# Nanobody mutations against an XRE family transcriptional regulator

The target is an XRE family transcriptional regulator from Bacillota.

Target sequence: MTKETIAEKLLKLRSKKPRYEVAKEVGISLSALQMYENGQRIPRDDIKVRIANYYKVSVEAIFFDTKPHESCGSNEERRKTS

Starting nanobody, numbered sequentially along the chain: EVQLVESGGGLVQPGGSLRLSCAASGSISDAIYEAWYRQAPGKGRELVAGILLGESISYADSVKGRFTISRDNAKNTLYLQMNSLRPEDTAVYYCAFLLPDDSTGVPEYYWGQGTLVTVSS

Computed backbone of the complex, before any changes:
């Protein structure tokens, strides 16, 4: 997972919520959160877990290469395109 | 406000299958995260499967290879296909969506009422 992809996900998860509020609840500095969201740094593993727990999203979805949800043309059990 | 109605729960034997549905009354196309959680008696609520930004699918280790999450945009419905069910899968299953609030734009979780799945012989 690239730093840019992680940053994109973190920005969308935070959306209009103030950065300082998220930093406080996660237990990291405002500047650290800014670096993660600007694609300048990838968090350490313990911080990845705290961020994921805060948003109630899996660590893997945010920080690791999951297999893309291939949407087009595939008829799988999940029917992801229809 | 989005309302969510889960269905598809019930009693099933070990090794059986169930398909859970979560129908939404409002649009879920803007969902940041869409997921199934479960809560077994006496335990905390745990994440089972989720779709982040409509692209990144993840599963709890305990259900990988047995459960499949999917969304039908035309029906505005999230599904969980559960195969090879085990007694430890017994729980109340909840669907959840992380959606921007219409007035503030701040993401908020919306939860269904839960549907009971019992896996017992």
């Amino acid at each position: 997972m690239t730093k840019e992809t992680i940053a994109e996900k973190l920005l969308k998860l935070r959306s209009k919520k103030p950065r300082y509020e998220v930093a406080k609840e996660v237990g990291i500095s405002l500047s650290a959160l800014q670096m993660y969201e600007n694609g300048q740094r990838i968090p350490r593993d313990d911080i990845k877990v705290r961020i994921a727990n805060y948003y109630k999203v899996s660590v893997e979805a945010i920080f690791f290469d999951t297999k893309p949800h291939e949407s087009c043309g595939s008829n799988e059990e999940r029917r992801k395109t229809s | 406000e989005v309302q969510l109605v889960e269905s598809g729960g019930g009693l099933v034997q070990p090794g059986g299958s169930l398909r859970l549905s979560c129908a939404a009354s409002g649009s879920i196309s803007d969902a940041i995260y869409e997921a199934w959680y479960r809560q077994a008696p006496g335990k905390g609520r745990e994440l089972v499967a989720g779709i982040l930004l409509g692209e990144s699918i993840s599963y709890a280790d305990s259900v990988k290879g047995r459960f499949t999450i999917s969304r039908d945009n035309a029906k505005n419905t999230l599904y969980l296909q559960m195969n090879s069910l085990r007694p430890e899968d017994t729980a109340v299953y909840y669907c959840a969506f992380l959606l921007p609030d219409d007035s503030t734009g701040v993401p908020e979780y919306y939860w269904g009422q839960g549907t009971l799945v019992t896996v017992s012989s």

All structures and binding outcomes here are computed, not measured.

## CDR1 and the middle of CDR3

What do the nanobody mutations S29->D, D30->N and V106->I do, given that S29 and D30 make no lasting target contact and V106 lies against target K16 and K17?

Predicted affinity rises, and this design becomes the parent sequence. I106 meets the same lysines, D29 and N30 stay free, and nanobody I57 loses its packing against target H69. Isoleucine may cover the lysines' hydrocarbon stems better, but its share of the gain is not isolated.

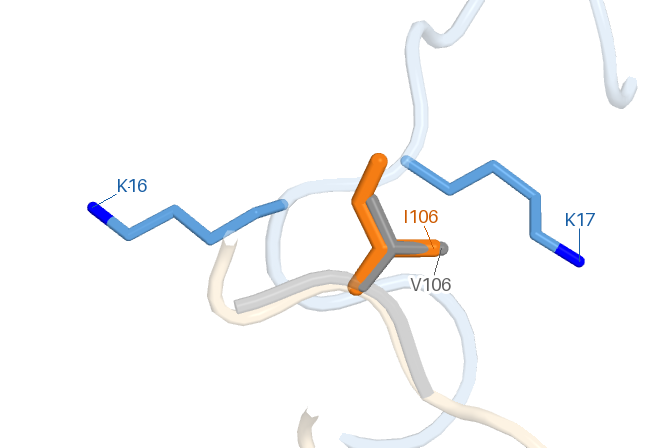
V106->I beside target K16 and K17, with the old side chain gray, the new one orange and target residues blue. In every panel, a dashed line is a polar contact in that particular model; only those that persist from model to model count as bonds in the text.

Nanobody G105 hydrogen-bonds through its backbone to target S15, and I106 rests on target K16 and K17. How does G105->S with I106->F fare?

The pair is predicted to diminish binding sharply, and no reliable complex emerges. This stretch may need glycine's flexibility, or lack room for a phenyl ring.

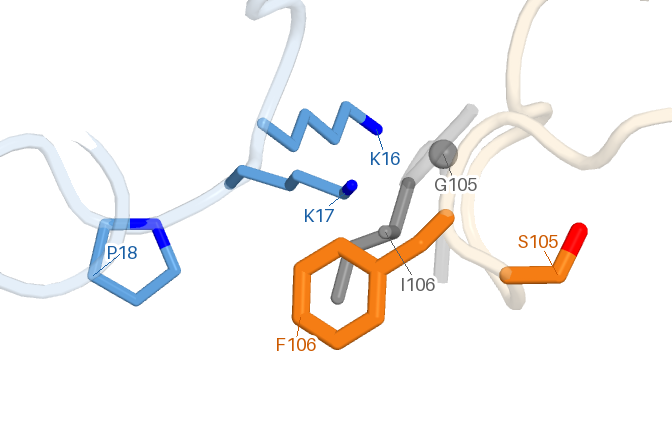
I106->F and G105->S near target K16, K17 and P18.

## CDR2 and its neighbouring loops

Nanobody Y33 lies against target V57, E55 grazes target P68, and nanobody S58 hydrogen-bonds to the target's own S58. What follows from Y33->D, E55->D and S58->N?

The modelled interaction gets much weaker, leaving the binding mode uncertain. Placing a charge beside nonpolar V57 is a plausible cost, though the other mutations may contribute.

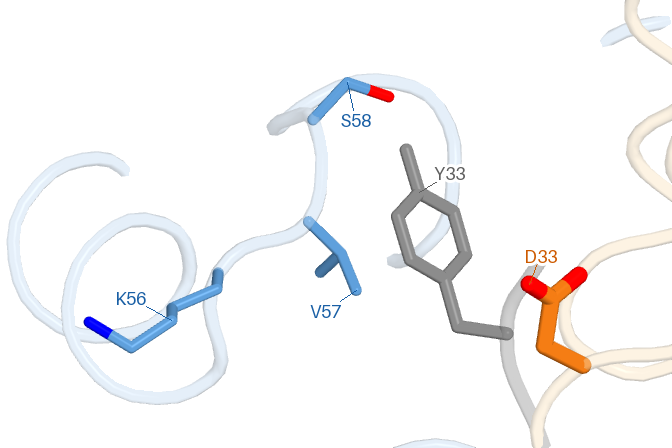
Y33->D with target K56, V57 and S58.

What about L53->R, P107->Y and Y109->S? Nanobody L53 contacts target K9 and K12, P107 contacts target R14 and S15, and Y109 rests on target Y55 and K56 while hydrogen-bonding to their backbone.

This design is predicted to bind far worse and has no dependable placement. Arginine may be repelled by the lysines, tyrosine may crowd the proline's site, and serine is probably too short to replace Y109.

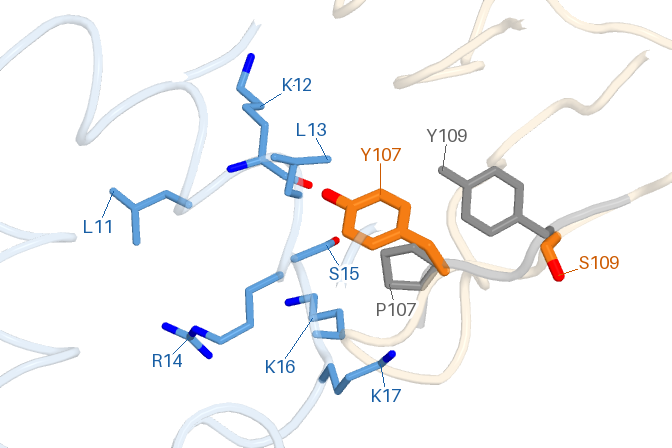
P107->Y and Y109->S overlaid on the parent's pose, along target L11 to K17.

Nanobody S56 hydrogen-bonds to target K9, while D102 and E108 have no steady partner on the target. What is the effect of S56->T, D102->S and E108->P?

Predicted affinity falls steeply, and the complex cannot be modelled with confidence. Proline could distort CDR3 between the contact residues P107 and Y109, or threonine's extra methyl could disturb CDR2.

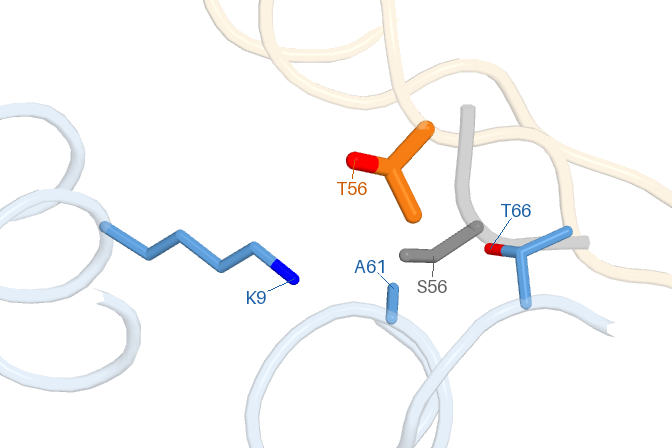
S56->T with target K9, A61 and T66.

How does the nanobody respond to L53->F, I106->V and Y109->G, which replace its contacts with target K9 and K12, K16 and K17, and Y55 and K56, respectively?

The combination is predicted to be strongly deleterious, with no trustworthy geometry. Valine served at 106 in the starting design, so the likelier causes are the lost tyrosine or the bulkier ring at 53.

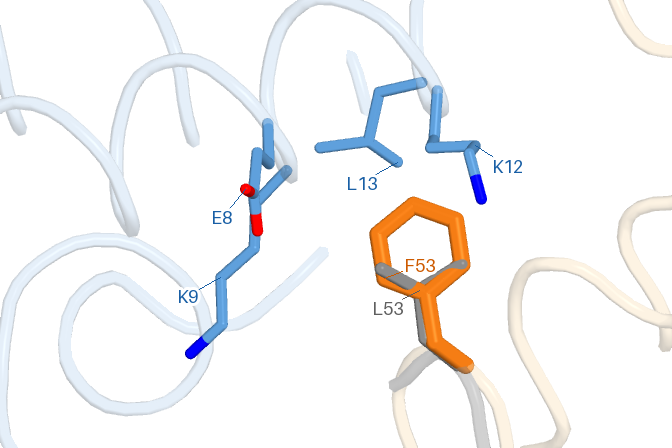
L53->F overlaid on the parent's pose, near target E8, K9, K12 and L13.

Nanobody I57 only brushes target T66, and D102 makes no lasting contact. Where do I57->P and D102->S lead?

They are predicted to boost binding, and this design becomes the parent sequence. Neither new residue holds the target steadily, but nanobody E55 gains a salt bridge to target K9. Nanobody S56 gives up its hydrogen bond to that lysine, and L52 loses contact with target V57. Proline may set CDR2 in a shape that favors the charge pair, although D102->S could also contribute.

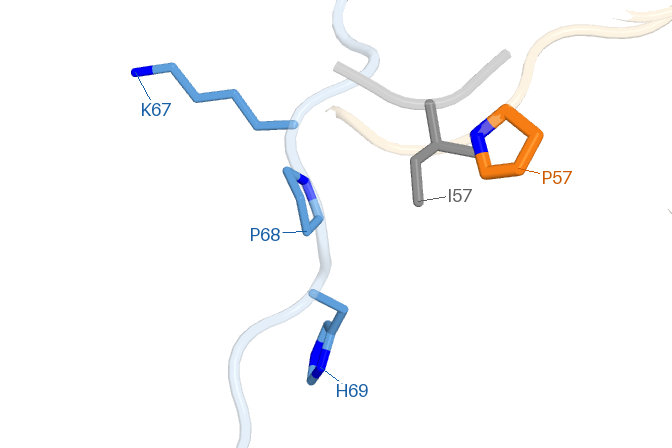
I57->P near target K67, P68 and H69.

What happens with L53->E and S58->Y, where nanobody L53 leans on target K9 and K12 and nanobody S58 hydrogen-bonds to target S58?

The modelled interaction weakens greatly, and no convincing arrangement is found. Glutamate might seem to suit lysines, but their nonpolar stems may prefer leucine. Tyrosine may also be too large for the serine's site.

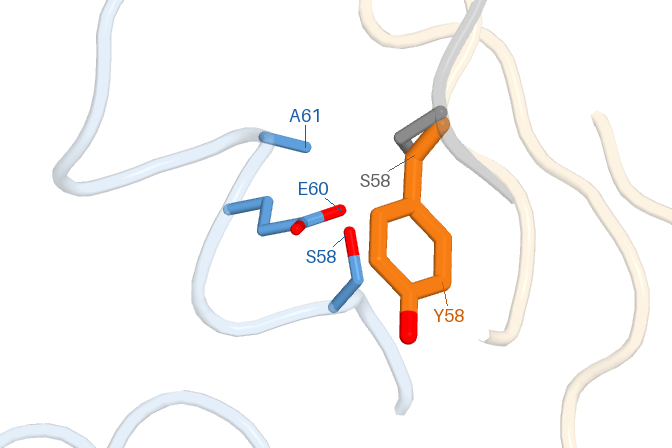
S58->Y overlaid on the parent's pose, with target S58, E60 and A61.

Nanobody E55 pairs with target K9, I106 covers target K16 and K17, and Y109 holds target Y55 and K56. What comes of E55->K, I106->R and Y109->R?

Predicted affinity drops a long way, and the nanobody's position becomes unclear. Each mutation puts a positive charge where the parent meets lysine, so repulsion is a likely cause, along with the forfeited salt bridge.

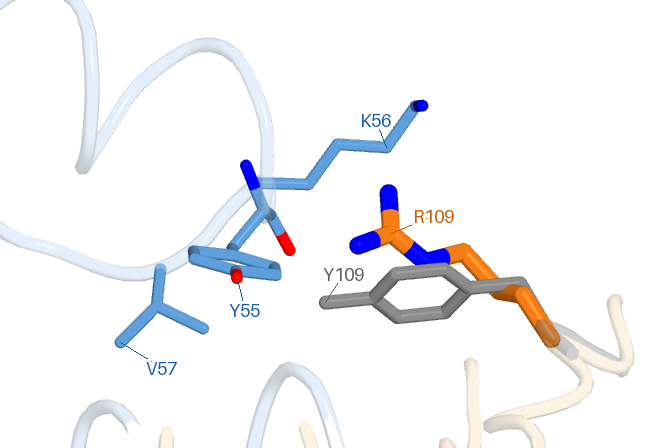
Y109->R overlaid on the parent's pose, with target Y55, K56 and V57.

## Around target S15, K56 and E60

How do D29->E and G105->T fare, when nanobody D29 has no steady contact and the backbone of G105 hydrogen-bonds to target S15?

The design is predicted to bind much worse. E29 stays free, while T105 rests on target K16 in place of the bond to S15. Nanobody P107 loses target R14, and target V57 contacts nanobody L52 instead of L47. As with serine earlier, a side chain at 105 may disturb a loop shape that glycine allows, though neither mutation is tested alone.

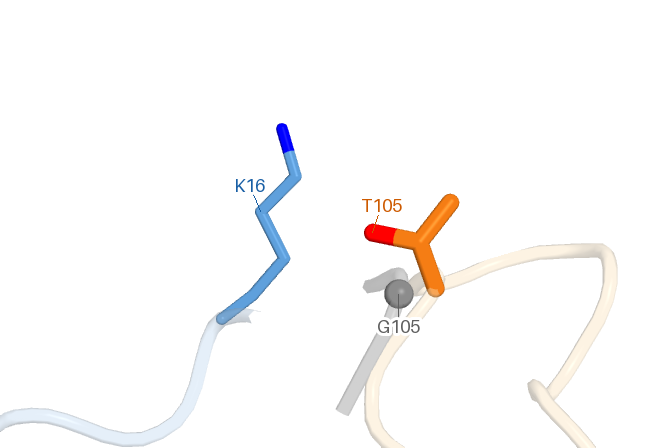
G105->T beside target K16.

What do L53->I and Y109->L do to a nanobody whose L53 lies on target K9 and K12 and whose Y109 grips target Y55 and K56?

They are predicted to be highly deleterious, and no reliable pose results. Nonpolar character alone seems insufficient: leucine lacks tyrosine's ring and hydroxyl, and isoleucine branches closer to the backbone than the leucine it replaces.

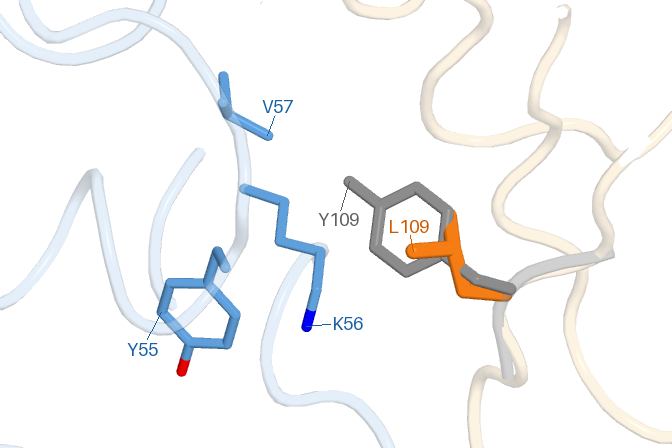
Y109->L overlaid on the parent's pose, with target Y55, K56 and V57.

Nanobody E34 has no lasting target contact, and Y59 just skims target E60. What is the result of E34->N with Y59->H?

The modelled interaction gets far weaker. N34 stays free and H59 still skims E60, while target V57 trades nanobody L47 for L52. These small contact changes do not explain so large a loss.

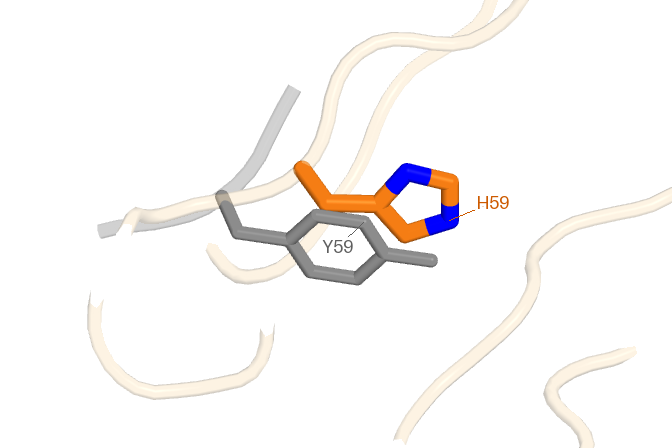
Y59->H, with no target residue near enough to be drawn.

## The surface around target L13, V57 and A61

Nanobody I32 sits against target K12 and L13, and Y33 against target V57. How does I32->F with Y33->M compare with the parent sequence?

Predicted affinity falls markedly, and the docking is uncertain. Both replacements are hydrophobic, so shape may be the issue: phenylalanine could crowd L13, and flexible methionine may cover V57 less well than a ring.

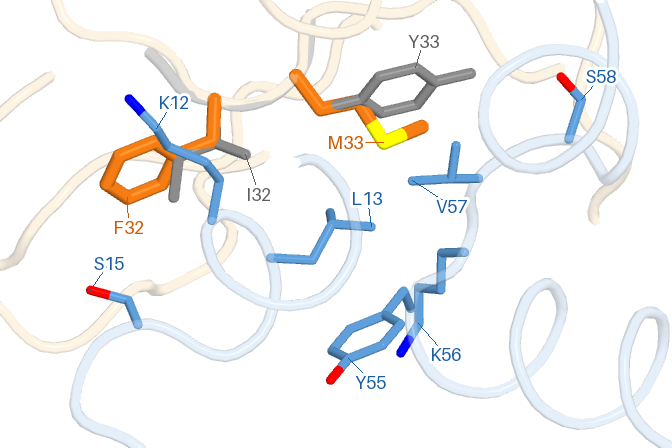
I32->F and Y33->M overlaid on the parent's pose, near target K12, L13 and V57.

What follows from D29->R, L53->F and Y109->D? Nanobody D29 is free of steady contacts, L53 meets target K9 and K12, and Y109 binds target Y55 and K56.

The trio is predicted to diminish binding severely, with no credible complex. Aspartate could attract K56 but probably cannot replace tyrosine's reach and packing. The other mutations may add to the loss.

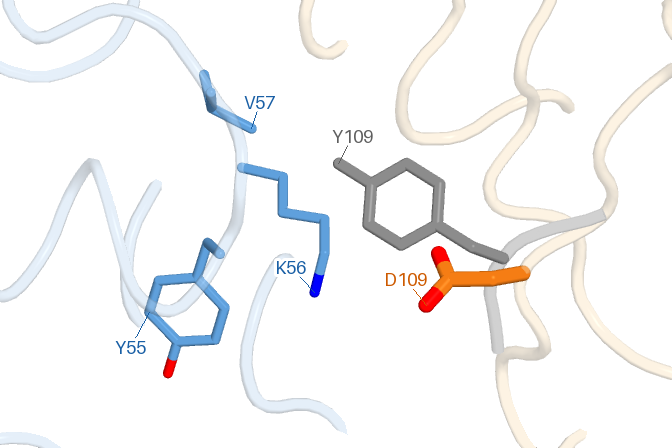
Y109->D overlaid on the parent's pose, with target Y55, K56 and V57.

Nanobody S56 now rests on target T66, P57 has no steady contact, and nanobody S58 hydrogen-bonds to target S58. What do S56->T, P57->I and S58->H bring?

This design is predicted to bind far worse. T56 hydrogen-bonds to target K9 and touches target A61, the I57 backbone bonds to target T66, and H58 both bonds to and rests on target S58. Target V57 again swaps nanobody L47 for L52, and the E55 salt bridge to target K9 disappears. The added contacts may not repay the loss of that charge pair and the proline's rigidity.

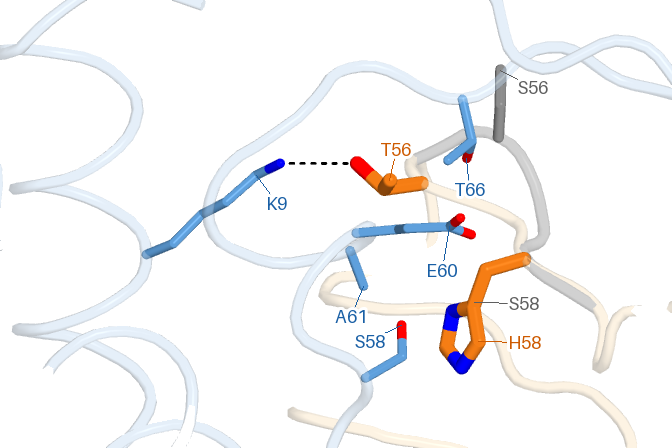
S58->H and S56->T with the parent overlaid on the new pose, near target K9, S58, A61 and T66.

How do D29->N and L52->V play out, with nanobody D29 making no lasting contact and L52 nestled among target K9, L13, A61 and I62?

The modelled interaction becomes much weaker, and the pose is unresolved. Valine is probably too short to fill this largely nonpolar site, though an effect of D29->N cannot be excluded.

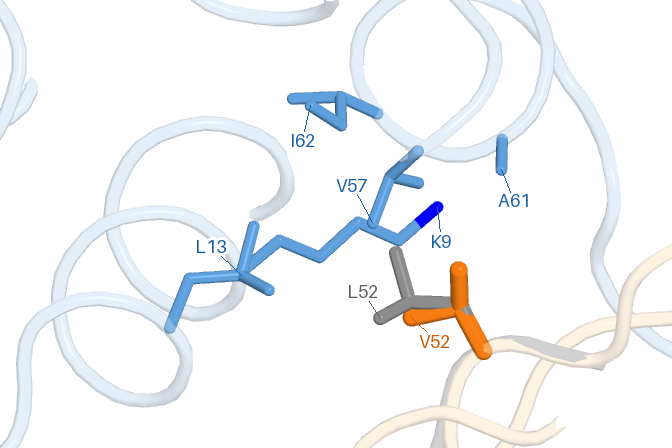
L52->V overlaid on the parent's pose, among target K9, L13, V57, A61 and I62.

Nanobody Y33 covers target V57, L52 contacts target K9, L13, A61 and I62, and Y109 holds target Y55 and K56. What about Y33->I, L52->F and Y109->W?

Together they are predicted to be very deleterious, and no placement can be trusted. Phenylalanine may overfill the leucine's site, isoleucine removes a ring, and tryptophan lacks tyrosine's hydroxyl. Their effects cannot be separated.

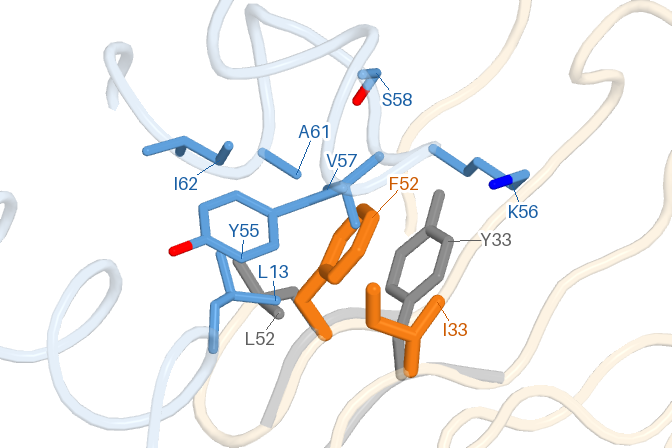
L52->F and Y33->I overlaid on the parent's pose, near target L13, V57, A61 and I62.

## The interface as a whole

The best design carries S29->D, D30->N, I57->P, D102->S and V106->I. It is predicted to bind better than the starting nanobody, and its interface is modelled with confidence.

Final sequence: EVQLVESGGGLVQPGGSLRLSCAASGSIDNAIYEAWYRQAPGKGRELVAGILLGESPSYADSVKGRFTISRDNAKNTLYLQMNSLRPEDTAVYYCAFLLPDSSTGIPEYYWGQGTLVTVSS

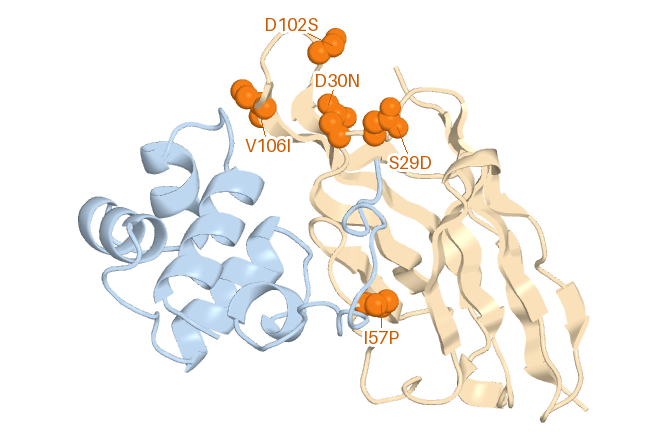
The final complex, with the target pale blue, the nanobody pale orange and the mutated side chains as orange spheres.

Because mutations always come in groups, the preferences at single positions are inferences. The predictions favor closely fitting nonpolar side chains on the target's helical surface: nanobody L52 among target K9, L13, A61 and I62, with I32 on target K12 and L13, and L53 on target K9 and K12. Nanobody Y33 and L47 cover target V57.

In CDR3, they favor G105 for its backbone bond to target S15, an aliphatic residue such as I106 on target K16 and K17, and P107 against target R14 and S15. Nanobody Y109 both packs and hydrogen-bonds at target Y55 and K56, and Y37 also bonds to the backbone of target K56.

The favored polar contacts are nanobody E55 with target K9, possibly helped by P57, nanobody K64 with target E60, and a small serine at nanobody 58 facing target S58.

The predictions argue against positive charges facing the target's lysines, a side chain at nanobody 105, and replacing Y33, L52, L53 or Y109, even with similar residues. Positions with little or no contact, such as nanobody E34 and Y59, should not be assumed free to change.